Mutating a nanobody against a DUF600 family protein

The target is a DUF600 family protein from Eubacteriales.

Target sequence: MNLDFQDIFNELLNILPSGWENAIFMAEYTSGSYSMRCYSKESNNNYINVMKMKGISKPQVIKTYKALNDIFQKERMELVESSWYAITLKFDKNGKFSSDFDYNSHEENVLEYLEQWEQKNVL

Starting nanobody, numbered sequentially rather than by an antibody scheme: EVKLVESGGGLVQPGGSLRLSCAASGSTISSNAMGWYRQTPGKQRDLVADILILGFTAYGDSVKGRFTISRDNTKNTVYLQMNSLKPEDTAVYYCYGRKSGGPRYWGQGTQVTVSS

All structures and effects on binding described here come from a prediction model, not from laboratory measurement.

In step 1, I53Q+A58M+R98K+S100R is predicted to be unfavorable for binding relative to the parent, meaning the best design so far. Two mutations lie in CDR2 and two in CDR3. Neither this variant nor the starting nanobody is placed reliably on the target, so contacts cannot explain the result.

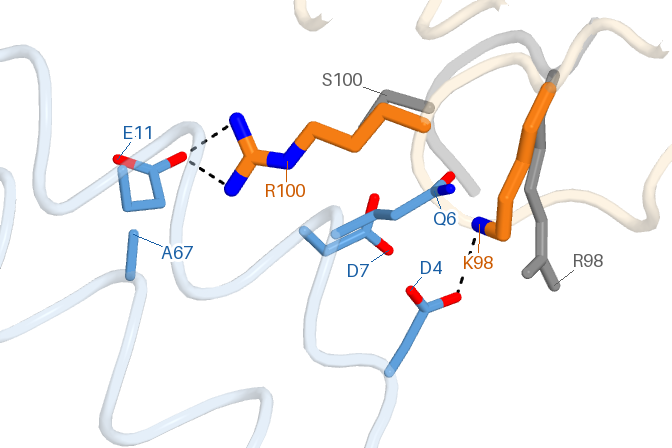
R98K and S100R near target Asp4, Gln6, Asp7 and Glu11, with the old binder laid onto the new pose, old side chains gray, new ones orange and target residues blue. Dashes in these pictures mark polar contacts in a single prediction; the discussion ignores those that don't recur across predictions.

From what the model says, F56L in step 2 likely diminishes binding. An aromatic ring in CDR2 gives way to a smaller aliphatic side chain, but with the binding mode still uncertain, no lost contact can be named.

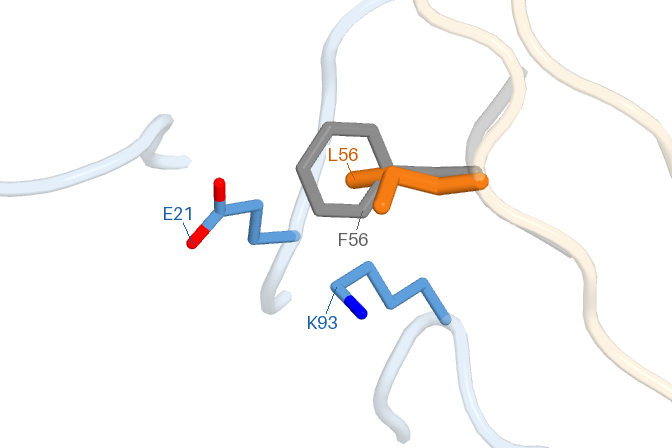
F56L near target Glu21 and Lys93, with the old binder laid onto the new pose.

With S100I, step 3, the binder is expected to bind less avidly than the parent. Making this small polar CDR3 residue hydrophobic leaves the interface as undefined as before.

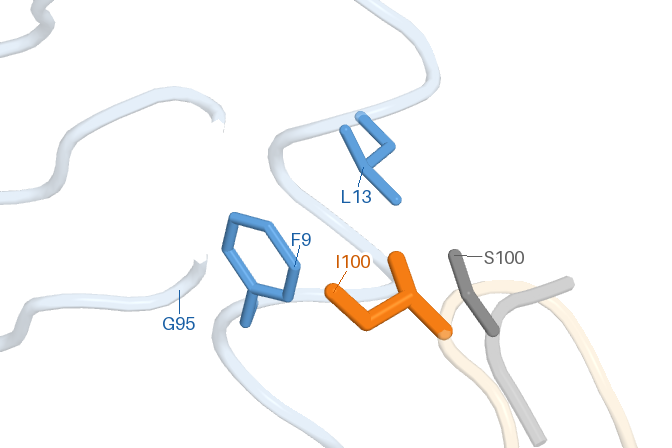
S100I near target Phe9, Leu13 and Gly95, with the old binder laid onto the new pose.

In step 4, the predicted affinity of the G101S variant comes out behind the parent's. Serine allows the CDR3 backbone less freedom than glycine, though there is no dependable structure to show whether that matters. The starting sequence remains the parent.

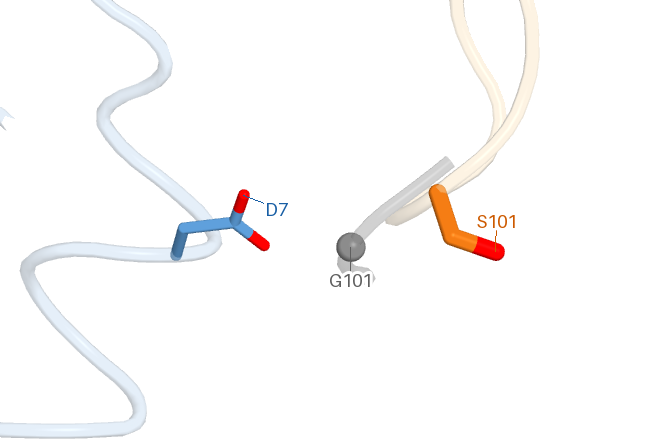
G101S with target Asp7.

Step 5, I53S, is computed to be favorable for binding and is kept. The nanobody now takes a definite position, with Ser53 in CDR2 hydrogen bonding to target Gln6 through both backbone and side chain. A small polar residue may help the loop settle against that amide.

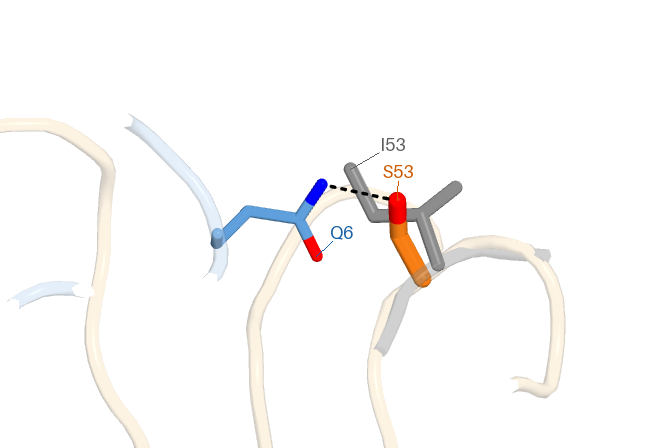
I53S with target Gln6.

According to the model, D50Y+S53I+A58M+G101L in step 6 likely enhances binding, and all four mutations carry forward. In CDR2, Asp50 and Ala58 rest only against target Phe97. Tyr50 and Met58 both reach target Phe5 as well, and the methionine adds target Ser98. Larger, less polar side chains plausibly cover these two rings better. The restored Ile53 keeps its backbone bond to target Gln6 and trades the side-chain bond for packing, so serine is not required here.

In CDR3, Leu101 keeps the glycine's backbone bond to target Asp7 but not the one to Asp4. Nearby, binder Arg98 gains a salt bridge to target Asp7, while binder Ser100 and Arg104 gain hydrogen bonds to target Asn10 and the Asn2 backbone, respectively. No single mutation can be credited.

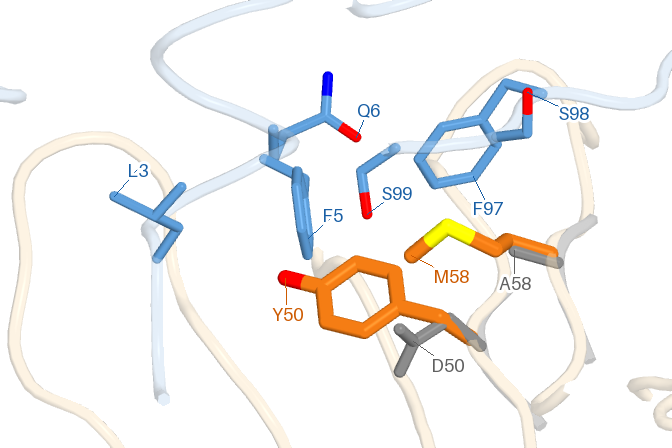
A58M and D50Y with target Phe5, Gln6, Phe97 and Ser98.

In step 7, the binder with G55K+F56Y is predicted to bind less avidly than the parent. CDR2 position 55 only grazes target Gly95 as either residue. Binder Phe56 sits among target Phe9, Trp20, Phe91, Gly95, Lys96 and Phe97. Tyrosine keeps these neighbors except Trp20, and binder Ala33 also loses its contact with target Gln6. The hydroxyl may suit this largely aromatic pocket poorly, although the lysine could contribute.

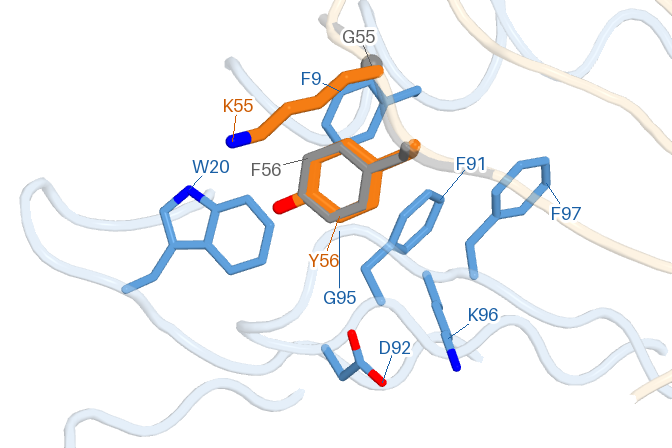
F56Y and G55K with target Phe9, Trp20, Phe91 and Gly95.

The modelled affinity of step 8, F56I+S100H+R104N, falls far behind the parent's. The variant has no reliable placement. Its mutations remove the ring from the aromatic pocket, the serine that bonds to target Asp7 and Asn10, and the arginine that pairs with target Asp4 and lies against Asn2. Any of these losses could be responsible.

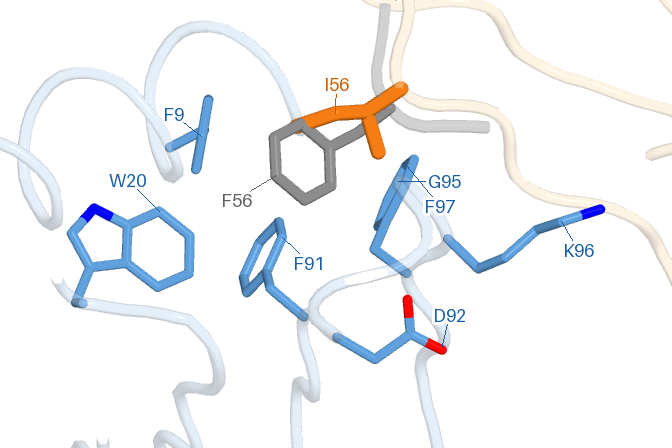
F56I laid onto the parent's pose, with target Phe9, Trp20, Phe91 and Phe97.

In step 9, I29V+R104K is predicted to be roughly neutral for binding, and the parent stays. CDR1 position 29 makes no lasting contact either way. Lys104 preserves the salt bridge to target Asp4 but gives up the arginine's contacts with Asn2, and binder Arg98 stops packing against target Asp4. This suggests that charge is the main contribution of position 104.

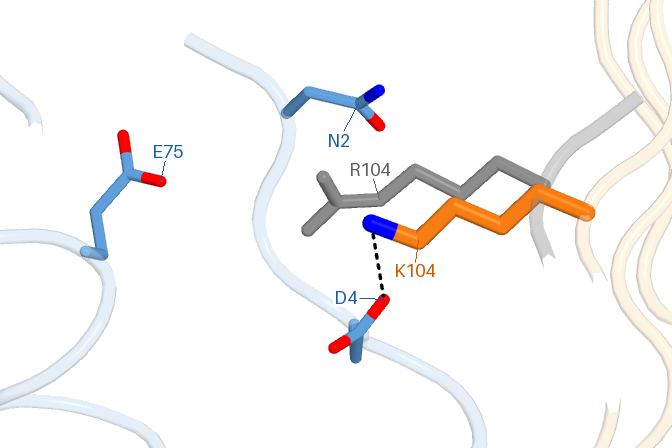
R104K with target Asn2, Asp4 and Glu75.

The model indicates that L52I+F56S+T57D, step 10, likely diminishes binding sharply. In the parent, Leu52 lies against target Phe5, Gln6, Phe9 and Phe97, and the backbone of binder Thr57 pairs with that of target Gly95 and Phe97. The variant no longer docks convincingly. Serine is probably too small and polar to replace binder Phe56, but the three CDR2 changes are not separated.

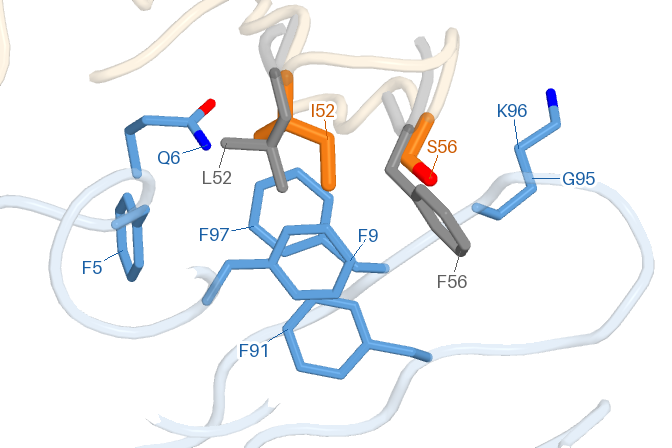
F56S and L52I laid onto the parent's pose, with target Phe5, Phe9, Phe91 and Phe97.

With T57D+Y96F+L101W in step 11, the binder is expected to bind more avidly, and it becomes the parent. Asp57 retains the backbone pairing and adds a salt bridge to target Lys96. Binder Trp101 keeps the backbone bond to target Asp7, and its broad ring now lies against Asp7, Glu11 and Ile71 on the target's helices. Binder position 96 stays peripheral, and binder Ser100 loses its bond to target Asp7. The added packing, the charge pair or both may account for the gain.

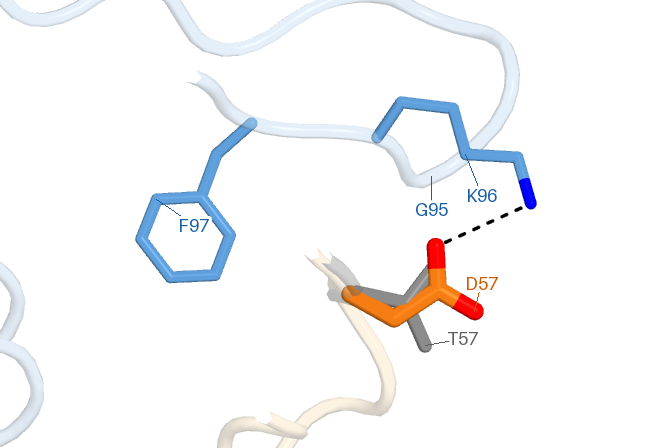
T57D with target Gly95, Lys96 and Phe97.

In step 12, the computed affinity of the R98Q+S100L variant comes out about even with the parent's, and it is not kept. Gln98 replaces salt bridges to target Asp4 and Asp7 with a hydrogen bond to Asp7. Binder Leu100 exchanges a hydrogen bond to target Asn10 for packing along Gln6, Asp7 and Asn10. Binder Tyr37, Tyr50 and Arg104 also gain bonds to the target backbone, so new contacts may offset the lost charge pairs.

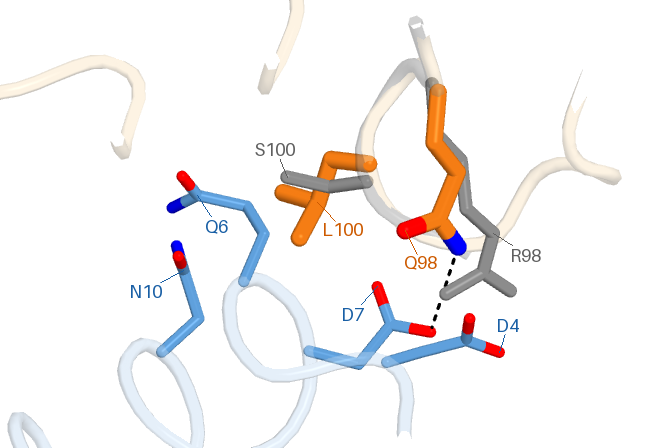
S100L and R98Q with target Asp4, Gln6, Asp7 and Asn10.

Step 13, Y59A, is predicted to be favorable for binding and carries forward. Neither residue at this CDR2 position touches the target consistently, and elsewhere binder Met58 loses contact with target Ser99. The contacts do not explain the improvement.

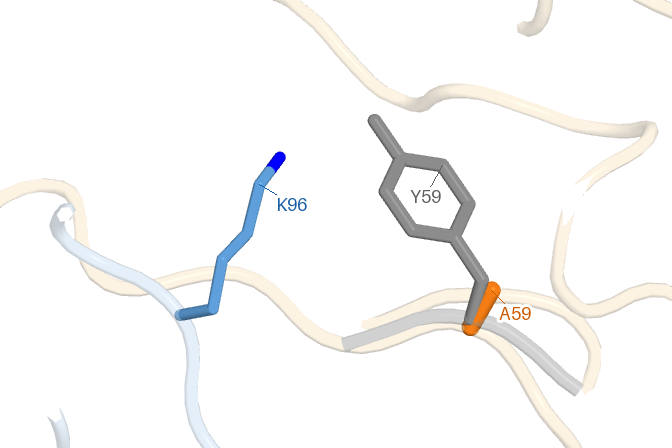
Y59A with target Lys96.

Going by the model, F56D+D57R+R104K in step 14 likely weakens binding greatly. No dependable complex remains. In the parent's arrangement, Asp56 would bury a charge among target Phe9, Trp20 and Phe91, and binder Arg57 would face the like charge of target Lys96. These two are likelier causes than R104K, which is tolerated in step 9.

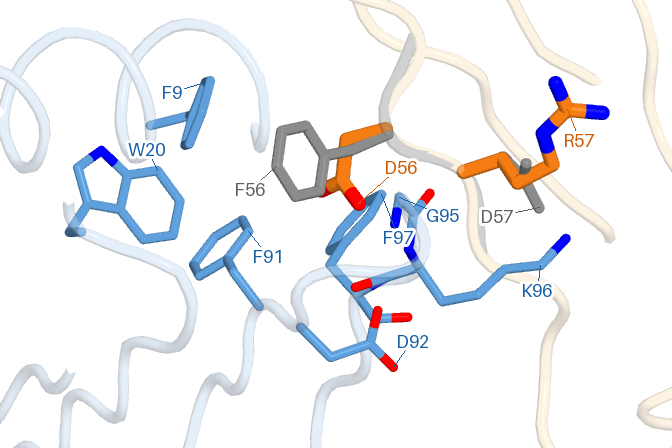
F56D and D57R laid onto the parent's pose, with target Phe9, Trp20, Phe91 and Lys96.

In step 15, the binder with Y50L+F56V is expected to bind far less avidly than the parent. CDR2 loses both the ring that covers target Phe5 and Phe97 and the ring in the pocket, and its placement becomes uncertain. Both replacements are hydrophobic, which suggests that size or aromatic shape matters at one or both sites.

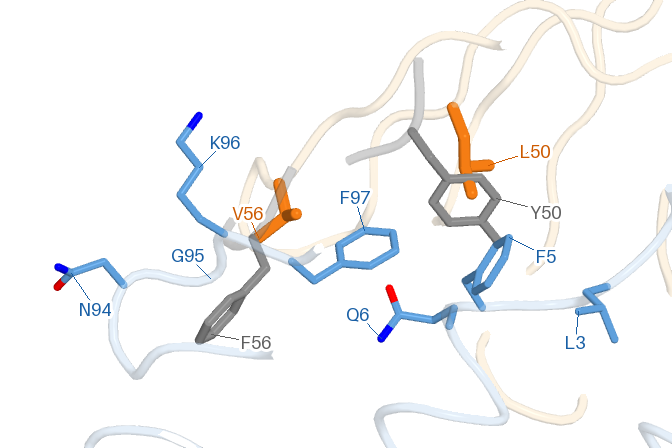
F56V and Y50L with target Phe5, Gln6, Gly95 and Phe97.

For L52F+D57T, step 16, the predicted affinity comes out ahead, making this the parent. Phe52 meets the same target residues as the leucine, namely Phe5, Gln6, Phe9 and Phe97, and may fill the space between them more fully. Binder Thr57 keeps the backbone pairing without the salt bridge to target Lys96, so that bridge appears dispensable.

Other contacts shift too. Binder Arg45 and Tyr50 gain hydrogen bonds to the backbone of target Met1 and Gln6, respectively. Binder Tyr50 leaves target Phe97, binder Leu54 leaves target Phe9, and binder Asp61 approaches the like charge of target Asp100.

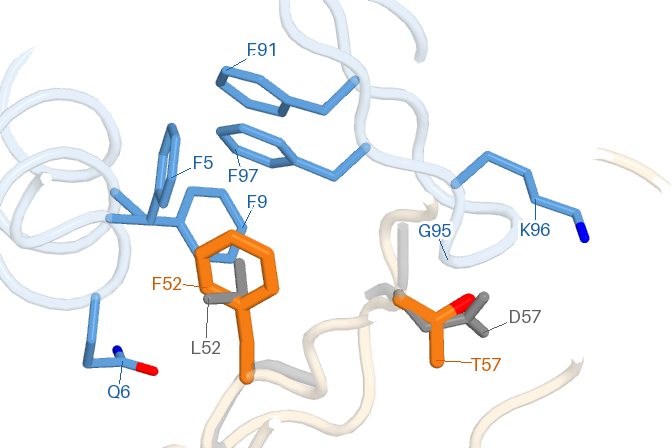
L52F and D57T with target Phe5, Phe9, Lys96 and Phe97.

In step 17, Y50R+L54I is computed to be strongly unfavorable for binding. The interface loses its definition. The parent's Leu54 only brushes target Leu13, whereas its Tyr50 covers target Phe5 and bonds to the Gln6 backbone, so the arginine is the more probable cause.

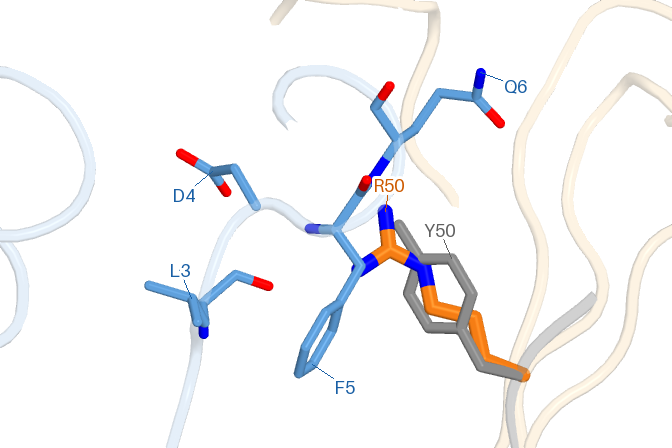
Y50R laid onto the parent's pose, with target Leu3, Asp4, Phe5 and Gln6.

From what the model says, A33N+F52Y+I53T+R104N in step 18 likely diminishes binding severely. The variant finds no clear position. The parent's Ala33 in CDR1 and Phe52 and Ile53 in CDR2 all press against target Gln6, and each becomes more polar, while position 104 loses the charge that pairs with target Asp4. Disturbed packing and the missing charge are both plausible causes.

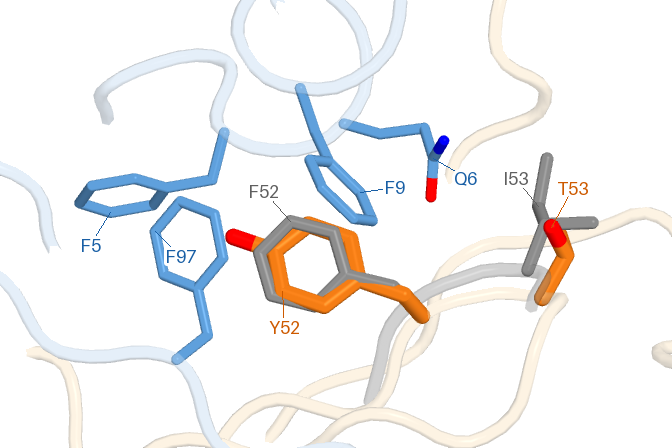
F52Y and I53T laid onto the parent's pose, with target Phe5, Gln6, Phe9 and Phe97.

With Y50K, step 19, the binder is predicted to bind far less avidly than the parent. This mutation alone is enough to unsettle the complex. A flexible, positively charged chain probably cannot replace the tyrosine ring against target Phe5, in line with the variants carrying arginine or leucine here.

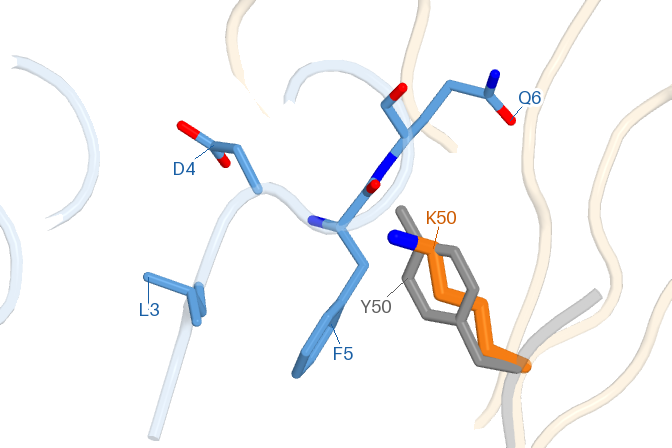
Y50K laid onto the parent's pose, with target Leu3, Asp4, Phe5 and Gln6.

The best design is that of step 16, which is predicted to bind far better than the start and has a confidently modelled interface. Its net mutations are D50Y+L52F+A58M+Y59A+Y96F+G101W.

Final sequence: EVKLVESGGGLVQPGGSLRLSCAASGSTISSNAMGWYRQTPGKQRDLVAYIFILGFTMAGDSVKGRFTISRDNTKNTVYLQMNSLKPEDTAVYYCFGRKSWGPRYWGQGTQVTVSS

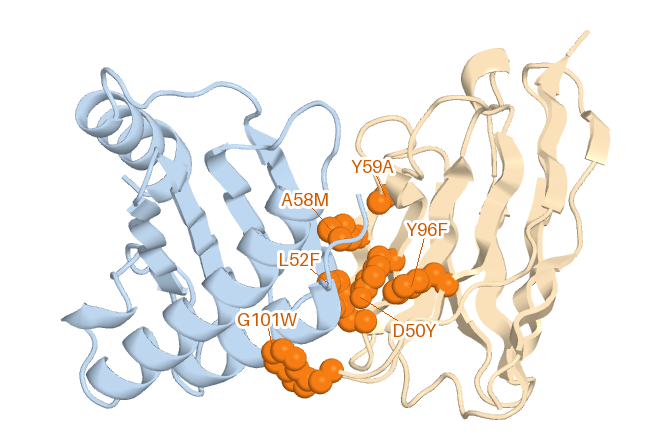
The final complex, with the target pale blue, the binder pale orange and side chains that differ from the start as orange spheres.

Against this target, the predictions favor a CDR2 rich in large hydrophobic side chains. Binder Tyr50, Phe52 and Met58 together cover target Phe5, Phe9 and Phe97, while binder Phe56 occupies the pocket by target Phe9 and Trp20. Binder positions 53 and 57 hydrogen bond through their backbones and allow some choice: isoleucine or serine at 53, threonine or aspartate at 57.

In CDR3, the predictions favor side chains that complement target Asp4 and Asp7. Binder position 104 takes arginine or lysine, and Arg98 with Ser100 does about as well as glutamine with leucine. Tryptophan at binder position 101 extends the packing to target Glu11 and Ile71, though it is never tested alone. Alanine is preferred to tyrosine at binder position 59 for no evident reason.

The clearest things to avoid are a positive charge at binder position 50 and any replacement of Phe56, since every variant with either is predicted to bind worse. Losing the charge at position 104 is also suspect, but that evidence comes only from combined mutations.